# A nanobody on ribosomal protein uL18: reading the interface residue by residue

The target is uL18, a protein of the large ribosomal subunit, from the bacterium Malacoplasma penetrans; the chain used here may be one domain of it. The binder is a nanobody, a single antibody domain that makes contact mainly through its CDR loops. Numbering runs sequentially along each chain, so it does not follow antibody schemes.

Target sequence: MKNINLNRKEKRTERHKKVLRKFRKIDNDLPRLRITKTNQHIFAQLLDDNKNIVIASSSSVQLKLANGNIENSKKVGEDIAKKAISKKIKAINFDCGGSKYHGRVSALADAARKTGLKF

Starting nanobody, the first template: QVQLVESGGGLVQAGGSLRLSCAASESIFSTYNMGWFRQAPGPEREFVATIDSDDGTPYYRNSVKGRFTISRDNAKNTVYLQMNNMKPEDTAVYYCAALDLYSLTMPDGYKYWGQGTQVTVSS

Co-folded model of the target and the binder:
Amino acid sequence: MKNINLNRKEKRTERHKKVLRKFRKIDNDLPRLRITKTNQHIFAQLLDDNKNIVIASSSSVQLKLANGNIENSKKVGEDIAKKAISKKIKAINFDCGGSKYHGRVSALADAARKTGLKF
Amino acid sequence: QVQLVESGGGLVQAGGSLRLSCAASESIFSTYNMGWFRQAPGPEREFVATIDSDDGTPYYRNSVKGRFTISRDNAKNTVYLQMNNMKPEDTAVYYCAALDLYSLTMPDGYKYWGQGTQVTVSS
Repeated sequence: MKNINLNRKEKRTERHKKVLRKFRKIDNDLPRLRITKTNQHIFAQLLDDNKNIVIASSSSVQLKLANGNIENSKKVGEDIAKKAISKKIKAINFDCGGSKYHGRVSALADAARKTGLKF
Repeated sequence: QVQLVESGGGLVQAGGSLRLSCAASESIFSTYNMGWFRQAPGPEREFVATIDSDDGTPYYRNSVKGRFTISRDNAKNTVYLQMNNMKPEDTAVYYCAALDLYSLTMPDGYKYWGQGTQVTVSS
């Protein structure tokens, strides 16, 4: 059924829900490491979806890096992995937020794994 | 040389049971996390169960918790997947995998894969 009464914000929200449903096919209760990026920076959040809290975060902004290029994305990956491990979290679900697992995102993920985070 | 050898697949009625086995070389078994992934028609392999080689901690896909049990026999260098109360949605090709120490649930982190064994659950 077509919902012709949805305004533009509601239509955007429905499209976002479809993206989230694809990632919700990850069917386990491990903490979620969510990656988001802008043209200039990259951000990582470690989330407990059951308690609805942010366990830890890192970003090229928090690390005072000039940008979120591939090399700096590795530093963010290392930093978020260290923070997770210091909180006794060694296993997570990786969520690239609709971005392709490539480039800056995969560089962050590879660095996080090399630092000891499992996914 | 063959690194991982799977066995135990086949046809089972809904509600039935199967046990998959994966024999690995000693060097692989002692070095890597061992696990099971499955692929239904479609491009993606999905995580089923992994057992951490360091402390033996099992990890499961939620849809199989309570029905499937992963275990290892260190003397035989073998990992097992006991599948009980099987459902038609469990129908897939099941793969044994040896994952590096930093990989558990994403198939892109694996070093070695078995050949795959078909499991079919009829209604």

## The site and the starting contacts

The site joins several short stretches of the target: a helix end with Lys22, Lys25 and Ile26, the loop from Asp27 to Leu30, the segment from Lys90 to Phe94, then Tyr101, Arg113 and the tail residues Leu117 to Phe119. It is rich in positive charge, with nonpolar and aromatic surface in between.

In the starting design, CDR2 supplies acids: Asp52 forms a salt bridge with the target's Lys118, and Asp55 with its Lys90. Binder Tyr59 rests on target Leu30 and Ala91. Next to CDR2, framework residues Arg61, Asn62 and Ser63 hold the target's Asp27 to Asp29 loop. From CDR3, Tyr102, Leu104, Met106 and Asp108 reach target Arg113, Lys118, Phe119, Phe94 and Tyr101.

Both the structures and the verdicts on each variant are computer predictions, judged at the binding interface; nothing here has been measured.

## CDR3 against Arg113, Lys118 and Phe119

The first variant carries leucine in place of Met106, in CDR3. It is a large predicted loss, and the template stays. Met106 lies against the target's Phe94, Tyr101 and Phe119; with leucine, the model no longer places the nanobody reliably. Both side chains are nonpolar, so polarity does not explain the result; the difference in shape may matter.

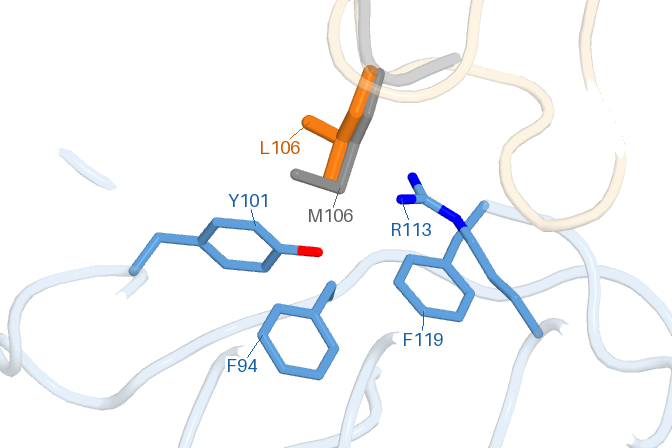
In this close-up, leucine in place of Met106 is orange, the old side chain gray and the target's residues, including Phe94, Tyr101 and Phe119, blue, with the variant laid onto the earlier design's pose. Only one of the repeated predictions is pictured each time, with dashes for its possible hydrogen bonds; the text follows the consensus of the predictions, so the two can differ.

The next variant combines glycine in place of Tyr102, tyrosine in place of Ser103 and leucine in place of Met106. It too is computed to be strongly unfavorable, and none of the three is kept. In the template, Tyr102 lies on target Arg113 and pairs backbone to backbone with Phe119, while Ser103 makes only light contact with the same two residues. No dependable placement emerges for the variant. The leucine was already unfavorable alone, so the other two replacements cannot be judged from this result.

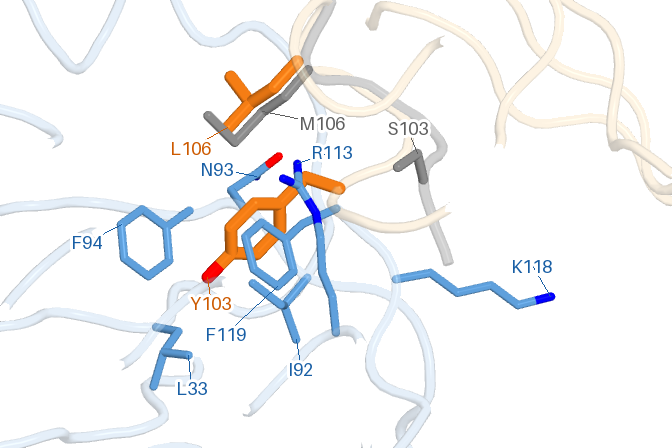
Tyrosine in place of Ser103 and leucine in place of Met106, laid onto the earlier design's pose near target Phe94, Arg113 and Phe119.

Valine in place of Tyr102, tried alone, brings a large predicted loss, so the tyrosine remains. Valine is smaller and lacks the aromatic ring that lies on the target's Arg113. Still, the variant has no trustworthy pose, and the contacts do not establish why it fares so badly.

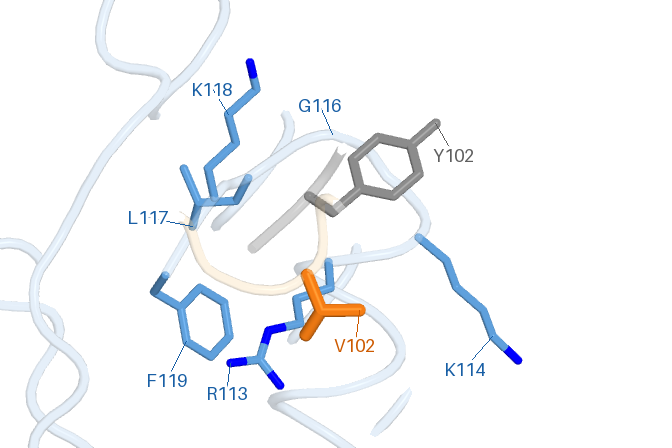
Valine in place of Tyr102, laid onto the earlier design's pose beside target Arg113, Lys118 and Phe119.

With arginine in place of Leu104, the computed result is again far below the template, which is unchanged. Leu104 sits against the target's Lys118, and the model finds no reliable arrangement once it is replaced. A likely reason is charge: arginine brings a second positive group up to a lysine.

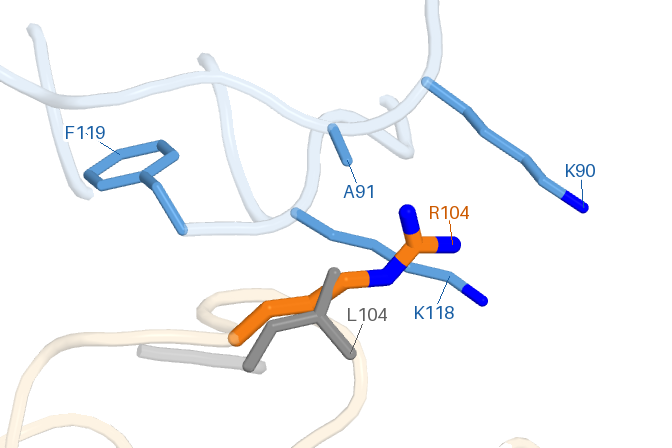
Arginine in place of Leu104, laid onto the earlier design's pose near target Lys90, Ala91 and Lys118.

## Tyr59 and the CDR2 face

Glutamine in place of Tyr59 is computed to be highly unfavorable, and the template keeps its tyrosine. In CDR2, Tyr59 covers the target's Leu30 and Ala91, a small nonpolar patch. Glutamine is polar and has no ring, which probably suits that patch poorly; the variant's pose is not predicted with confidence.

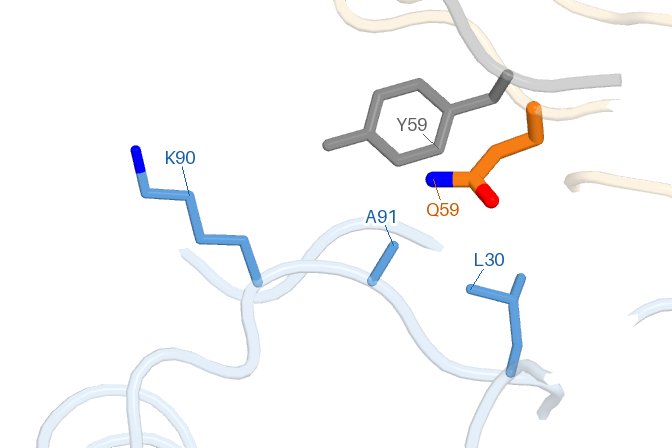
Glutamine in place of Tyr59, facing target Leu30, Lys90 and Ala91.

A triple variant has asparagine in place of Asp54, phenylalanine in place of Tyr59 and isoleucine in place of Leu101. It is a clear predicted loss, though a smaller one than those before it, and it is not adopted. The nanobody settles in a different pose. Phe59 keeps Ala91 and adds Lys118 but gives up Leu30; Ile101, in CDR3, now lies on the target's Tyr101, where Leu101 had only grazed Lys118. Asn54 loses the slight contact Asp54 had with Lys118. With the whole pose altered, these exchanges do not show which replacement is responsible.

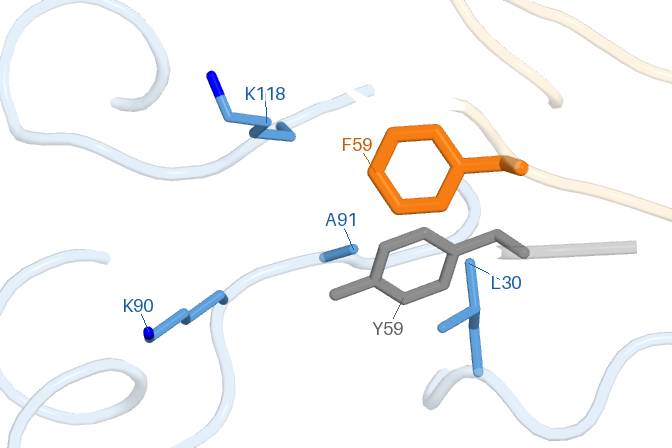
Phenylalanine in place of Tyr59, with target Leu30, Lys90, Ala91 and Lys118.

Another variant has asparagine in place of Asp52, asparagine in place of Asp54 and tyrosine in place of Leu104. The predicted loss is large, and all three are dropped. Asp52 is the salt-bridge partner of target Lys118, Asp54 lies close to that lysine, and Leu104 packs against it. No pose is confidently predicted. Removing two negative charges beside a lysine is a plausible contributor, but the tyrosine cannot be separated from it.

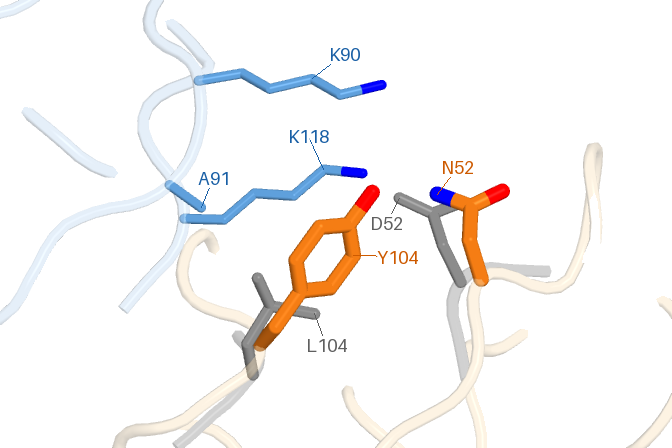
Asparagine in place of Asp52 and tyrosine in place of Leu104, laid onto the earlier design's pose near target Lys90, Ala91 and Lys118.

Tryptophan in place of Asn33, arginine in place of Tyr59 and tryptophan in place of Leu101 come next, together. This set is computed to be far worse than the template, which stands. Asn33, in CDR1, had no lasting contact with the target, and Leu101 had only a faint one with Lys118, so Tyr59 is the main contact altered. A charged arginine is probably a poor match for Leu30 and Ala91, although the two bulky tryptophans may also contribute to the loss of a reliable pose.

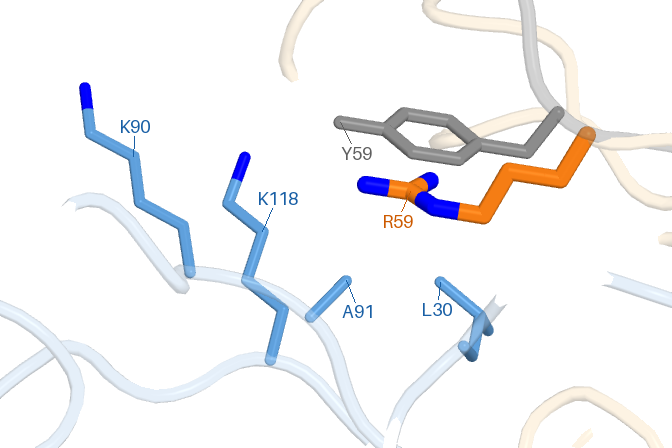
Arginine in place of Tyr59, with target Leu30, Lys90, Ala91 and Lys118.

## The middle of CDR3: positions 102, 105 and 106

Here glycine replaces Tyr102, phenylalanine replaces Thr105 and phenylalanine replaces Met106. The outcome is a large predicted loss, and the template does not change. Thr105 had only light contact with the target's Asn28, Asn93 and Phe119, whereas Met106 was well packed. The variant cannot be placed with confidence, so its contacts do not reveal which of the three is at fault.

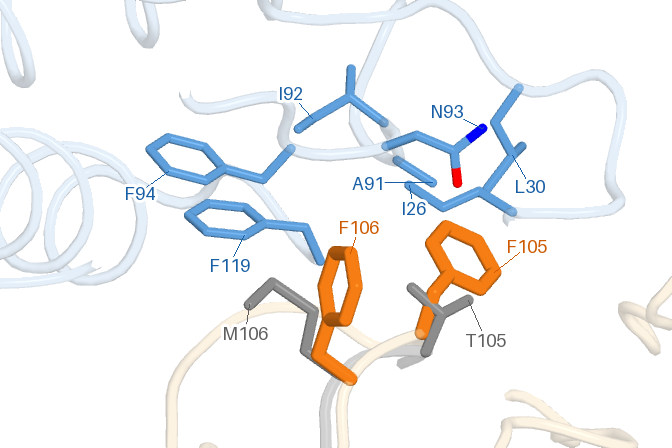
Phenylalanine in place of Thr105 and of Met106, laid onto the earlier design's pose near target Ile26, Leu30, Phe94 and Phe119.

Glycine in place of Thr105, on its own, is also computed to be strongly unfavorable and is not kept. It removes the side chain altogether, and the predicted pose becomes unreliable. Thr105 touched its neighbors so lightly that its lost contacts do not account for a drop of this size.

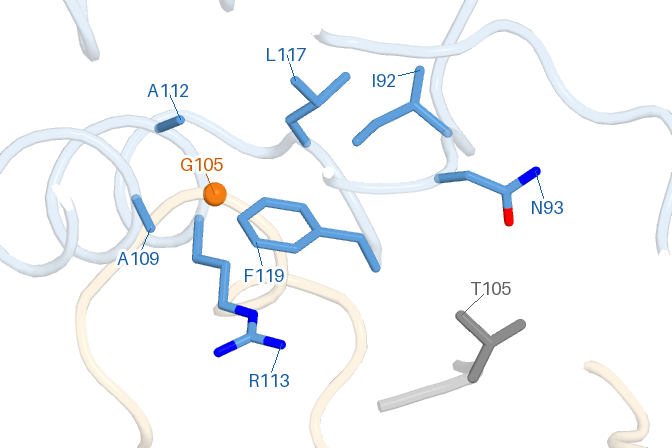
Glycine in place of Thr105, laid onto the earlier design's pose near target Asn93, Arg113 and Phe119.

The next variant pairs glycine in place of Tyr102 and phenylalanine in place of Thr105 with valine in place of Tyr110. It is a predicted gain, and all three replacements pass into the new template. The pose shifts. Phe105 now packs on the target's Ile26, Leu30, Ala91 and Phe119, probably because a large aromatic side chain suits this nonpolar surface. Gly102 gives up the tyrosine's packing but keeps the backbone pairing with Phe119 and adds a backbone hydrogen bond to Arg113. Asn62 gains a backbone hydrogen bond to Asp27. Position 110 has no steady contact before or after. The gain belongs to the set, since no variant separates its members.

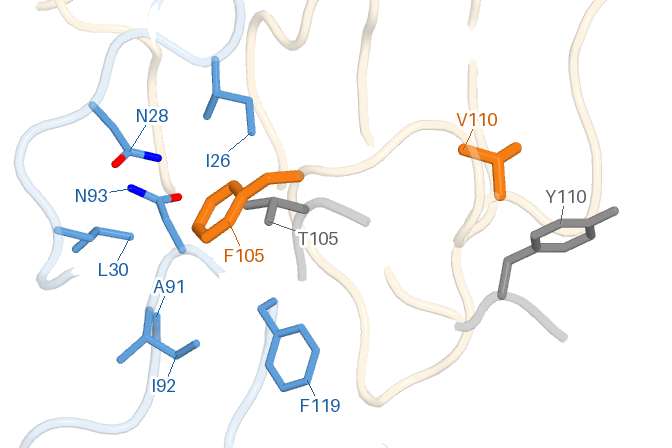
Phenylalanine in place of Thr105 and valine in place of Tyr110, with target Ile26, Leu30, Ala91 and Phe119.

## CDR2 acids and CDR3 in the shifted pose

On this template, one variant has glutamate in place of Asp55, leucine in place of Ser103 and valine in place of Met106. It is a large predicted loss, and the template is retained. Asp55 still bridges to target Lys90, Ser103 now hydrogen-bonds to Arg113, and Met106 has only loose contact with Ile26 and Phe119. Leucine cannot make a side-chain hydrogen bond, which may hurt at position 103. Glutamate preserves the charge, yet no confident pose survives the combination.

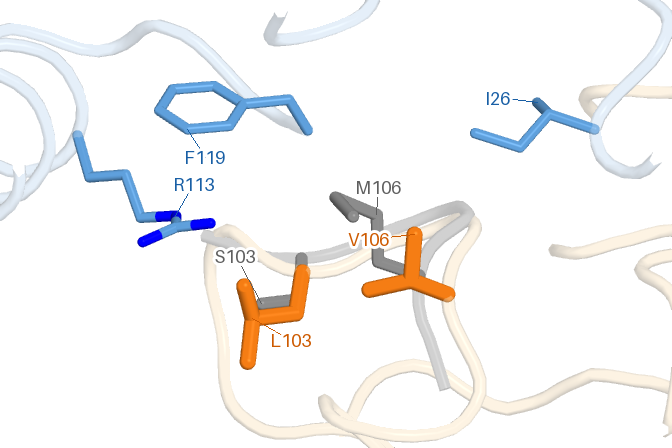
Leucine in place of Ser103 and valine in place of Met106, near target Ile26, Arg113 and Phe119.

Proline in place of Asp54, threonine in place of Ser103 and methionine in place of Leu104 form another set. Its computed result is far below the template, so none is adopted. This time the contacts can be read. In the shifted pose Asp54 forms a salt bridge with target Lys118, and proline loses it. Thr103 only brushes Arg113 and Phe119, without the serine's hydrogen bond. Met104 still packs on Lys118, and framework Glu44 gains a salt bridge with Lys25. The loss of polar contacts at 54 and 103 probably outweighs that gain.

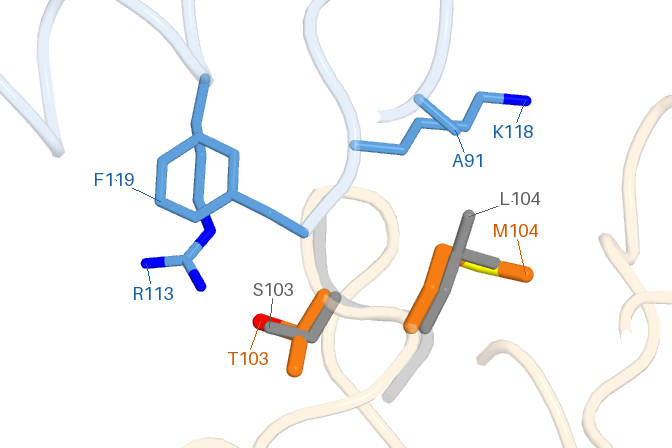
Threonine in place of Ser103 and methionine in place of Leu104, with target Ala91, Arg113, Lys118 and Phe119.

Glycine in place of Asp54, aspartate in place of Gly102 and glutamate in place of Leu104 are then combined. Again the predicted loss is large and the template holds. The variant removes one acid near Lys118 and adds two others close to Arg113 and Lys118. Opposite charges might be expected to help there, so simple charge matching does not explain the outcome, and without a reliable pose the contacts cannot.

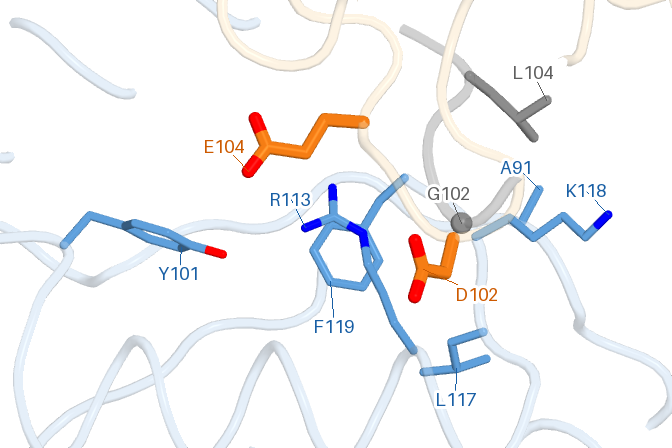
Aspartate in place of Gly102 and glutamate in place of Leu104, laid onto the earlier design's pose near target Arg113, Lys118 and Phe119.

## The aromatic positions: 59, 103 and 105

Tryptophan in place of Tyr59, phenylalanine in place of Gly102 and asparagine in place of Phe105 make up the next variant. It is computed to be far less favorable, and the template is unchanged. Asparagine swaps a large ring for a small polar group where Phe105 had covered Ile26, Leu30, Ala91 and Phe119 of the target, a likely part of the problem. The effects of Trp59 and Phe102 remain unresolved, as the pose is uncertain.

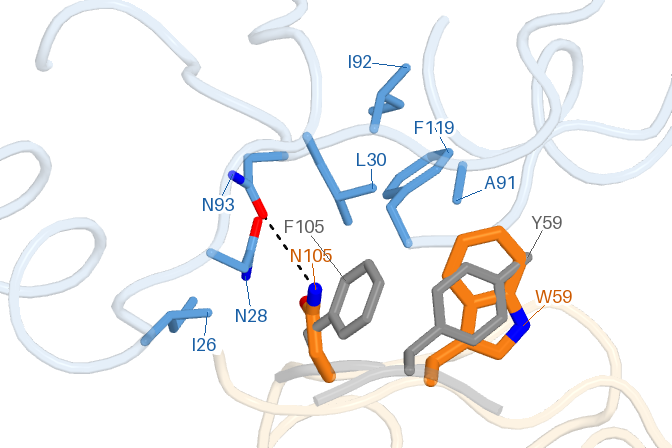
Tryptophan in place of Tyr59 and asparagine in place of Phe105, near target Ile26, Leu30, Ala91 and Phe119.

Tyrosine in place of Ser103, made alone, is a predicted gain and enters the template. Ser103 already hydrogen-bonds to target Arg113; Tyr103 keeps a hydrogen bond there and also packs on the arginine. The larger aromatic surface against a positively charged side chain is the likely reason. Tyrosine was also present at this position in an early losing combination, but there it came with Leu106 and without Phe105.

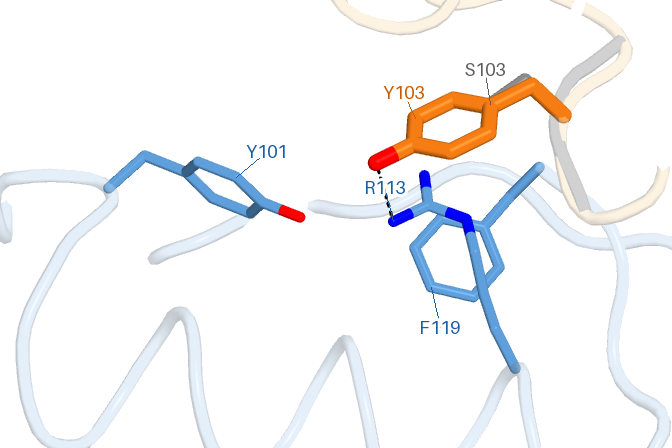
Tyrosine in place of Ser103, with target Tyr101, Arg113 and Phe119.

## The complete interface

The best design of the run is this last template, with Gly102, Tyr103, Phe105 and Val110. Against the starting nanobody it is a large predicted gain, though its interface is modelled with only moderate confidence.

Best design: QVQLVESGGGLVQAGGSLRLSCAASESIFSTYNMGWFRQAPGPEREFVATIDSDDGTPYYRNSVKGRFTISRDNAKNTVYLQMNNMKPEDTAVYYCAALDLGYLFMPDGVKYWGQGTQVTVSS

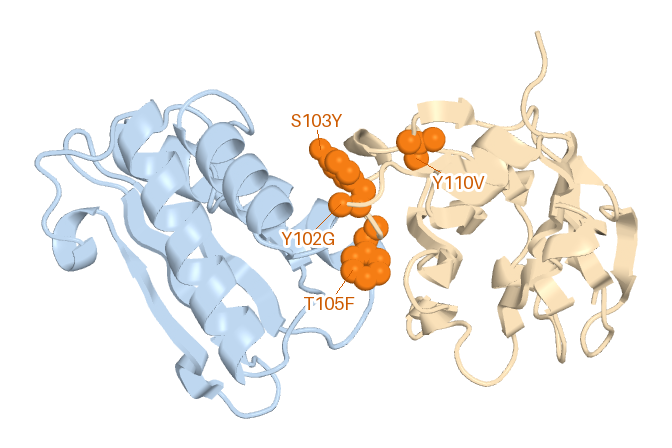
The whole final complex, with the target pale blue, the binder pale orange and the side chains that differ from the start shown as orange spheres.

## What this target wants from a binder

The predictions favor negative charge from CDR2 toward the target's lysines. In the best design, Asp52 bridges Lys90 and Lys118, Asp54 bridges Lys118, and Asp55 bridges Lys90. Every variant that altered one of these acids lost, but always alongside other replacements, so their individual weight is unproven.

For the nonpolar surface around Leu30 and Ala91, they favor tyrosine at position 59. Glutamine lost there on its own; phenylalanine, arginine and tryptophan lost in company. Phenylalanine at 105 extends this cover to Ile26 and Phe119, though its gain arrived together with Gly102 and Val110.

At Arg113, tyrosine at 103 has the clearest support, because it gained alone: it offers both a hydrogen bond and an aromatic surface. Glycine at 102 fits the best design through backbone contacts, but its own contribution is not isolated. At 104, leucine against Lys118 is favored, and arginine is best avoided. At 106, methionine is favored; leucine lost alone, while phenylalanine and valine lost only in combinations.

Framework residues Arg61, Asn62 and Ser63 hold the Asp27 to Asp29 loop throughout the best design's contacts. They were never varied, so keeping them is the cautious reading rather than a tested rule.